The target was a sce7726 family protein from Vibrio parahaemolyticus, or possibly one domain of it. Its site combined a helical stretch, offering both polar and hydrophobic side chains, with neighbouring strands and loops. The binder was a nanobody of 116 residues.

Target sequence: MKEYRNEYVYKNAIAEKIVKGRHKMANVAYFTEFRVRKTIADCVVVNGCSTAYEIKTEFDTFYRLKHQLESYRQVFEKVNIVVPESKLSKLKREVDDSIGILVLTNRYTFEEVQPSSIHTDSLKHNLVFDCLNKNEIFDI

Starting nanobody: QVQLVESGGGLVRTGGSLRLSCAASGSIDSHNLMKWYRQAPGLQREWIATILSDGDILYASSVEGRFTGSRENEETVYLYLNNLEPEDTAVYYCEVIELGSNNSYWGQGTQVTVSS

In silico complex, binder last:
Amino acid sequence: MKEYRNEYVYKNAIAEKIVKGRHKMANVAYFTEFRVRKTIADCVVVNGCSTAYEIKTEFDTFYRLKHQLESYRQVFEKVNIVVPESKLSKLKREVDDSIGILVLTNRYTFEEVQPSSIHTDSLKHNLVFDCLNKNEIFDI
Amino acid sequence: QVQLVESGGGLVRTGGSLRLSCAASGSIDSHNLMKWYRQAPGLQREWIATILSDGDILYASSVEGRFTGSRENEETVYLYLNNLEPEDTAVYYCEVIELGSNNSYWGQGTQVTVSS
């Protein structure tokens, strides 16, 4: 069944394994399809630091990735890409070491291939704050 | 059960080279990631490289071009440290992450000291 892991499977895995499994749920906010101006981020987690997760499934290409990363770097303090293991070598050529890389395993867990760095120099202030007034806070 | 042992650290002069190794013993999932980190005194642990199960490697920009990783097999990886500078002085650690089980193991570290 691993050939049929669509984006919805990845979003649910982030909610279960990263948000609920890795945090004690002390004021964690989780959003999917988070709209900031003209950008829609697949997943965003806010816990003292805003983190975006871009999902590239087994069926996705990296054609738009550079543009997506540029947009995310203007909005979010940390940016991660989430991929299956089969995409890791191709991804290496598309991102620098400031972008986090997570792999979704066949057991639907995440392992960190490289960590994300906090990236504040290009942030446009207030964008995440404005969006938080309009979005749900993830309750535990 | 699983034991990780780093070795190959030591004292070298600026410009010198070392080869670090990380070897796992016991039963380990052949589908794994082996990651290298270092920690200088008073600093946070820094990720420096990840060796994928197929042998491909990602490097931190701080070491790319000077350090080279390699995978001998599912249980053993190397890190070749070239053109060492005093700021490379640190304890070097490996971590293995089994992708099937999500277990991770850490070694106890090996000291690298670079004198001017």

Every structure, gain, loss and neutral result here was computed, not measured. Residues are numbered sequentially along each chain, not by an antibody scheme. Each step made substitutions in the best nanobody so far, called the reference, and was judged against it.

Step 1 made L58->F/G100->N. In CDR2, L58 had rested against target K92, and in CDR3 the backbone of G100 had hydrogen-bonded to target R107. The pair was expected to help and became the reference. F58 reached target L88, K92, I101 and V113, while N100 only grazed target N106 and R107, and binder K35 lost its salt bridge to target E112. Fuller hydrophobic packing may have contributed, but neither substitution was tested alone.

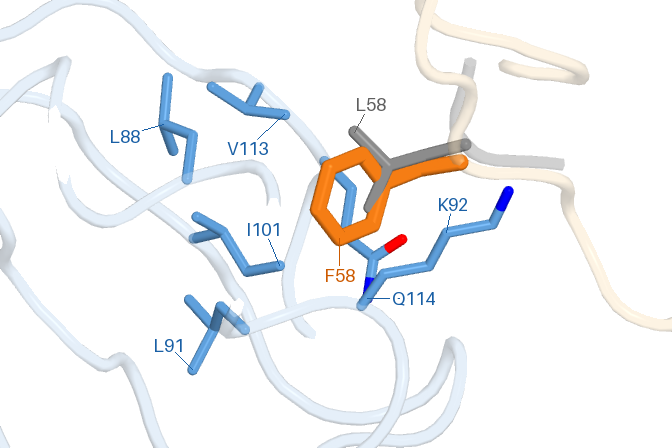
L58->F beside target L88, L91, K92, I101 and V113, with the old side chain gray, the new one orange and target residues blue. Here and below, any dashes link polar atoms that lie close in one sampled model; the description keeps to bonds found in a majority of the models.

Step 2 tried L52->F at a CDR2 leucine that lay against target L88. This was expected to hurt greatly and was discarded. No reliable binding pose emerged, perhaps because a rigid aromatic ring could not fit where leucine met the helix.

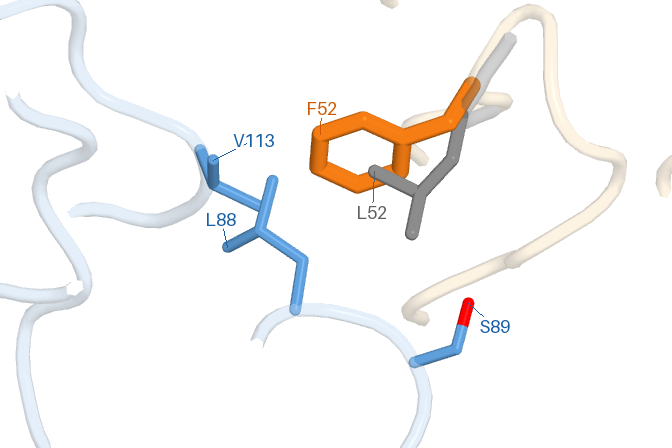
L52->F laid onto the reference pose, near target L88, S89 and V113.

Step 3 shortened a CDR2 side chain with I57->V, where the backbone had hydrogen-bonded to target K92. Expected to help, it was carried forward. The backbone bond remained, and binder H31 gained packing against target E85. The unchanged local contact did not explain the benefit.

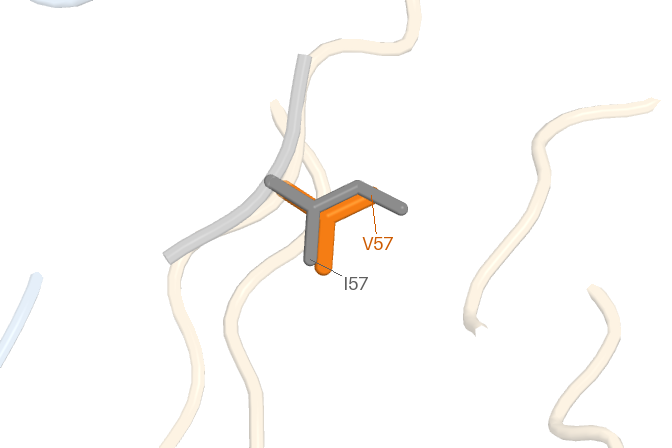
I57->V, with no target residue close enough to be drawn.

Step 4 combined H31->N/L52->D. H31 in CDR1 had packed against target E85 and hydrogen-bonded to it, and L52 had touched target L88. The combination was expected to hurt badly, so the reference stood. The variant could not be placed with confidence. Aspartate plausibly made a poor partner for a hydrophobic leucine, though losing the histidine may also have mattered.

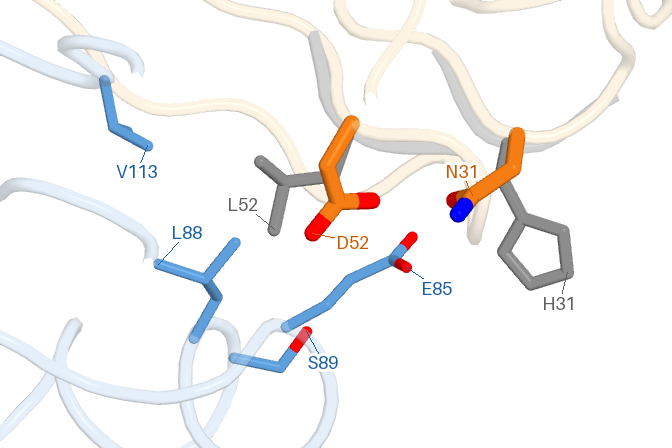
H31->N/L52->D laid onto the reference pose, near target E85, L88, S89 and V113.

Step 5 introduced D54->N/N102->A. D54 in CDR2 had hydrogen-bonded to target S89, and N102 in CDR3 to target T105 and T109. Together they were expected to help, and both entered the reference. N54 kept its bond, while A102 settled against target T105 and R107. Binder D56 lost its salt bridge to target K92, and binder L99 its packing against target E111. Removing a negative charge or shrinking a polar side chain could have outweighed those losses.

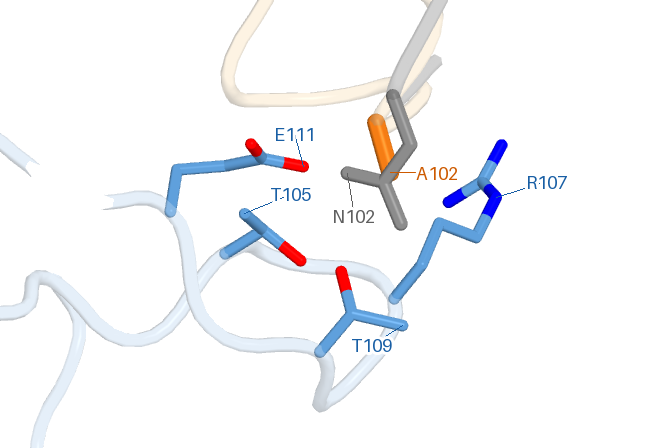
N102->A among target T105, R107, T109 and E111.

Step 6 tested K35->Y/S53->A. K35 in CDR1 had hydrogen-bonded to the backbone of target E112, and S53 in CDR2 to target E85. The pair was expected to hurt and was dropped. Y35 kept the backbone bond, but A53 had no stable contact. The pose shifted, gaining contacts with target E111 and K92 but separating binder H31 and L52 from target E85 and L88. Either the missing serine hydroxyl or the bulky tyrosine may have unsettled the fit.

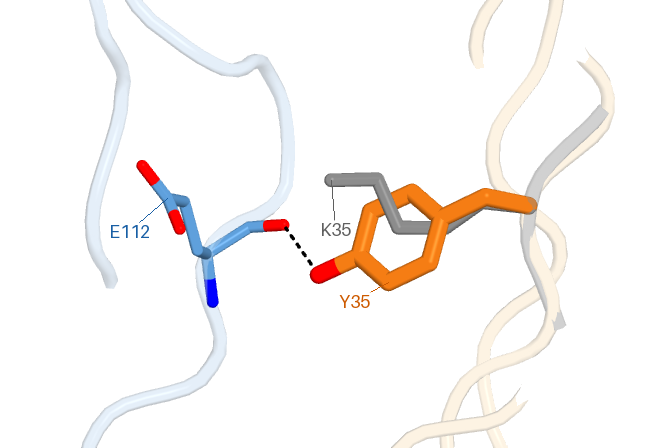
K35->Y beside target E112, with the old binder laid onto the new pose.

Step 7 made L33->V/Y59->N. L33 had only brushed target L88, V103 and V113, and Y59 target D97. These substitutions were expected to hurt and were not kept. V33 met target E111, and N59 grazed target K92. In a shifted pose, binder H31 left target E85 for R107 and T109, and binder L52 left target L88. Even lightly touching residues may therefore have supported the binder's orientation.

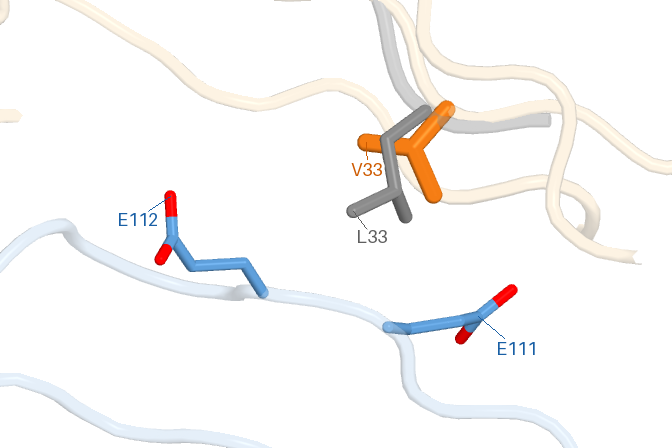
L33->V near target E111 and E112, with the old binder laid onto the new pose.

Step 8 paired T50->F/S101->R. T50 in CDR2 had packed against target V113 and hydrogen-bonded to its backbone, while S101 had skimmed target R107. Expected to hurt severely, the pair was rejected. No dependable pose was found. Phenylalanine lacks threonine's hydroxyl and needs more room, a plausible problem against a strand, but the arginine could have contributed too.

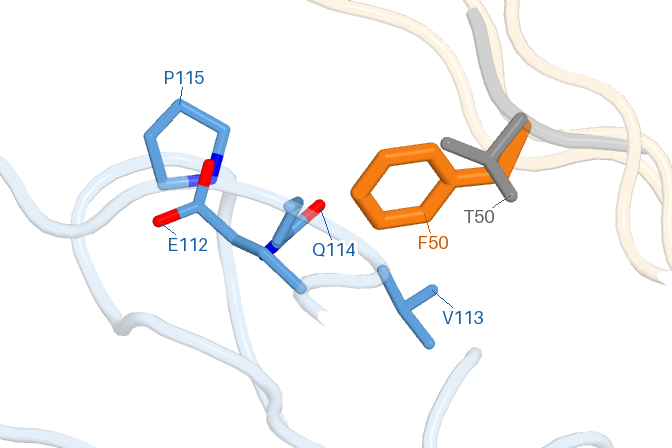
T50->F laid onto the reference pose, beside target E112, V113, Q114 and P115.

Step 9 tried T50->M/L99->T. T50 had held target V113, while L99 in CDR3 had packed against target E85 and shared a backbone hydrogen bond with target N106. This too was expected to hurt greatly and was set aside. The binding pose was uncertain. Methionine could not have supplied threonine's side-chain hydrogen bond, a possible cause that was not separated from the CDR3 change.

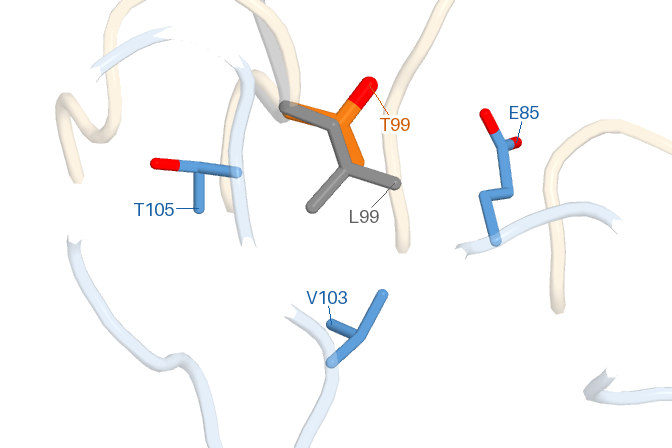
L99->T laid onto the reference pose, near target E85, V103 and T105.

Step 10 made T50->I/D56->Y, replacing the partner of target V113 and a CDR2 aspartate that had hydrogen-bonded to target S89 and leaned on target K92. The pair was expected to hurt heavily and was discarded. The nanobody adopted a different pose, with I50 against target F129 and Y56 against target N27. Isoleucine retained threonine's branching without its hydroxyl, again suggesting a role for that group, although every replacement of T50 came with another substitution.

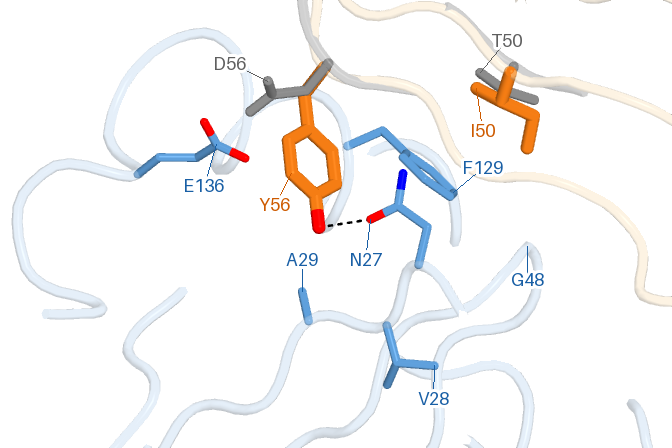
T50->I/D56->Y near target N27, V28, A29 and F129, with the old binder laid onto the new pose.

Step 11 combined V57->I/A102->P. V57 had by now only grazed target K92, and A102 had rested on target T105 and R107. Little difference was expected, and the reference stayed. I57 remained marginal, and P102 retained target R107. Binder L99 lost its backbone bond to target N106, but new contacts with target R107, E111 and V113 may have compensated.

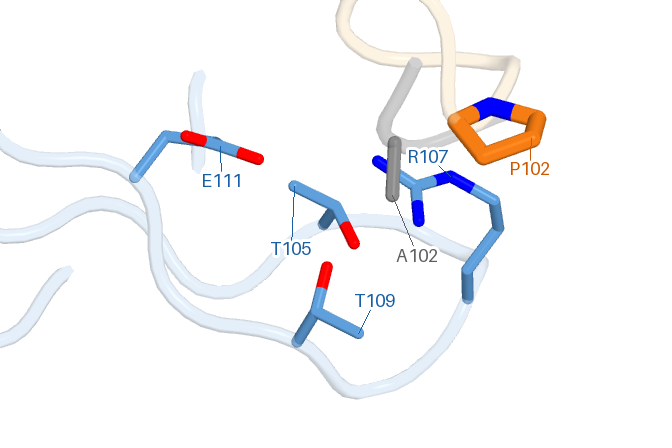
A102->P among target T105, R107, T109 and E111.

Step 12 tested F58->Q/N100->L. F58 had nestled among target L91, K92, I101 and V113, and N100 had hydrogen-bonded to target N106. The substitutions were expected to hurt greatly and were dropped. Q58 kept only target K92, L100 merely brushed target N106 and R107, and binder L99 lost its backbone bond. A polar amide beside a hydrophobic patch, the lost bonds to target N106, or both could explain this.

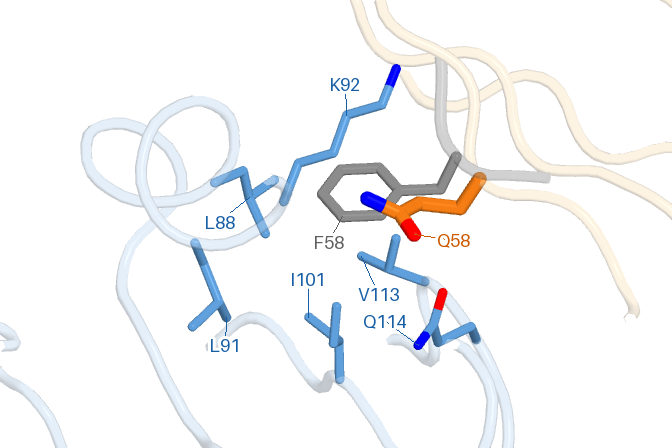
F58->Q beside target L88, L91, K92, I101 and V113.

Step 13 introduced H31->P/S101->T. H31 had bonded to and packed against target E85, and S101 had lightly touched target R107. The pair was expected to be roughly neutral and was not adopted. P31 still packed there and T101 stayed peripheral, though binder S53 lost its bond to target E85 and binder A102 its packing against target T105. Hydrogen bonds to that glutamate thus seemed dispensable here.

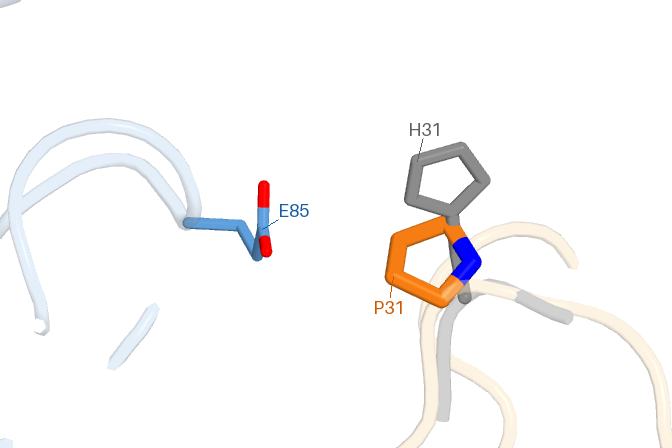
H31->P next to target E85.

Step 14 made D56->W/N100->T. D56 had engaged target S89 and K92, and N100 had bonded to target N106. This was expected to hurt badly, leaving the reference in place. No convincing pose resulted. Like the earlier tyrosine, tryptophan may have been too large for this polar contact with the helix, though neither was tried alone.

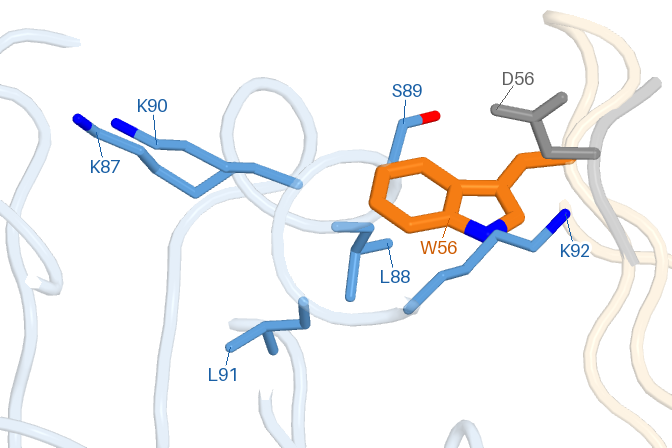
D56->W laid onto the reference pose, along target residues K87 through K92.

Step 15 tried V57->T, where valine had scarcely touched target K92. It was expected neither to help nor to hurt, so valine stayed. T57 hydrogen-bonded to that lysine through its backbone. Threonine resembles valine in shape, and its added polarity probably mattered little away from the target.

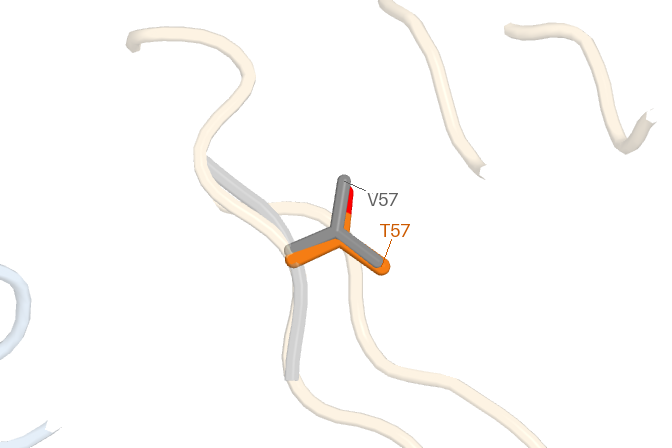
V57->T, with no target residue near enough to be shown.

Step 16 paired F58->L/A102->P. F58 had contacted target L91, K92, I101 and V113, and A102 target T105 and R107. No appreciable change was expected, and the reference held. L58 touched only target K92 and P102 only target R107, while binder K35 regained its salt bridge and binder L33 and L99 added packing. Those gains may have offset the smaller side chain. Evidently the aromatic ring was not essential in this setting.

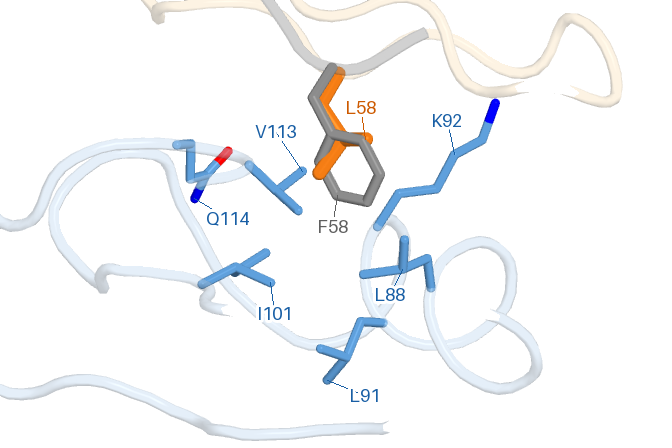
F58->L beside target L88, L91, K92, I101 and V113.

Step 17 tested L99->S, at the leucine that had touched target E85 and the backbone of target N106. Its expected effect was about neutral, and it was not retained. S99 packed against target T109 and E111 and hydrogen-bonded to the latter. The pose shifted, moving binder H31 to target R107 and T109 and binder L52 off target L88. A similar shift had accompanied a loss in step 7, so the new serine contacts may have compensated.

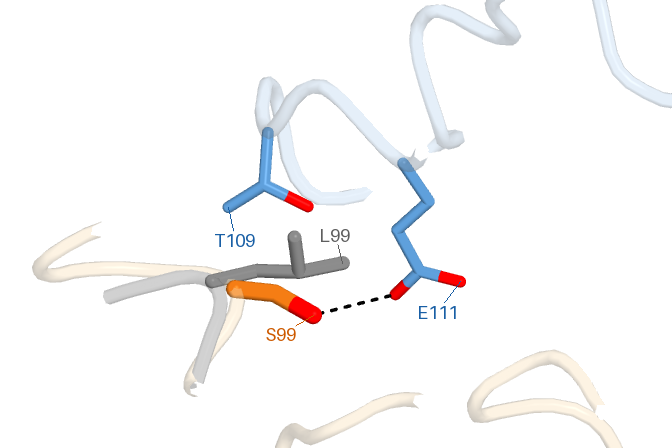
L99->S near target T109 and E111, with the old binder laid onto the new pose.

Step 18 made H31->D/N54->D. H31 had engaged target E85, and N54 had hydrogen-bonded to target S89. The pair was expected to hurt and was rejected. D31 formed a salt bridge with target K2 but sat close to the negatively charged target E85. D54 kept its bond, and binder D56 recovered its salt bridge to target K92. Charge repulsion plausibly outweighed these gains.

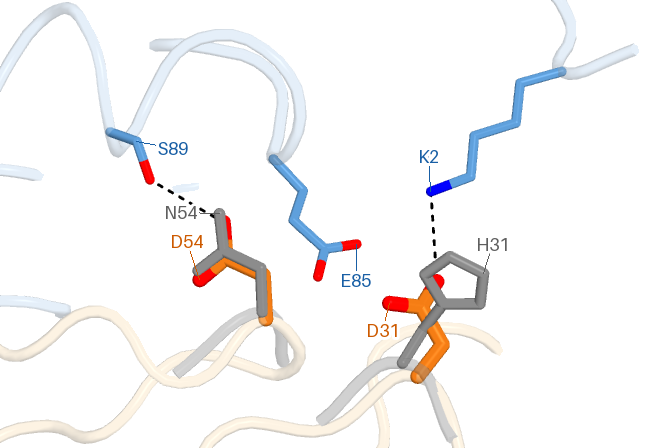
H31->D/N54->D with target K2, E85 and S89.

The best design was the reference established in step 5, carrying D54->N/I57->V/L58->F/G100->N/N102->A. Together these substitutions were expected to help greatly relative to the start, and the interface was predicted with confidence.

Final nanobody: QVQLVESGGGLVRTGGSLRLSCAASGSIDSHNLMKWYRQAPGLQREWIATILSNGDVFYASSVEGRFTGSRENEETVYLYLNNLEPEDTAVYYCEVIELNSANSYWGQGTQVTVSS

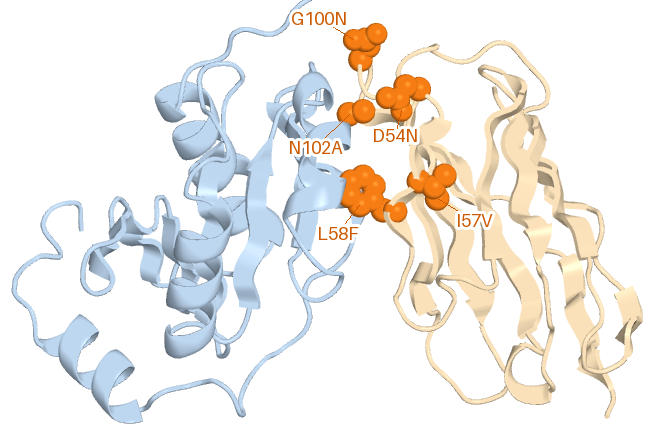
The whole final complex, with the target pale blue, the binder pale orange and side chains that differ from the start as orange spheres.

The predictions favored an interface centred on the binder's CDR2: a small hydroxyl-bearing T50 against target V113, leucine at 52 against target L88, and compact polar N54 and D56 at target S89. Binder position 58 appeared to suit a hydrophobic residue, with phenylalanine reaching target L91, I101 and V113 and leucine tolerated. Around this core, binder H31 and S53 met target E85, binder K35 met target E112, and the framework's W47 and S61 reached target Q114, P115 and D97. In CDR3, I97 lay against target E111, N100 bonded to target N106, and alanine or proline at 102 fitted against target R107. Binder positions 57 and 99 accepted some variation.

The predictions argued against an aromatic ring at binder position 52 most directly. Paired substitutions also suggested avoiding larger nonpolar residues at 50, aspartate at 31 or 52, large aromatics at 56 and glutamine at 58, and being cautious about replacing N100 or disturbing the residues that oriented the nanobody on the helix.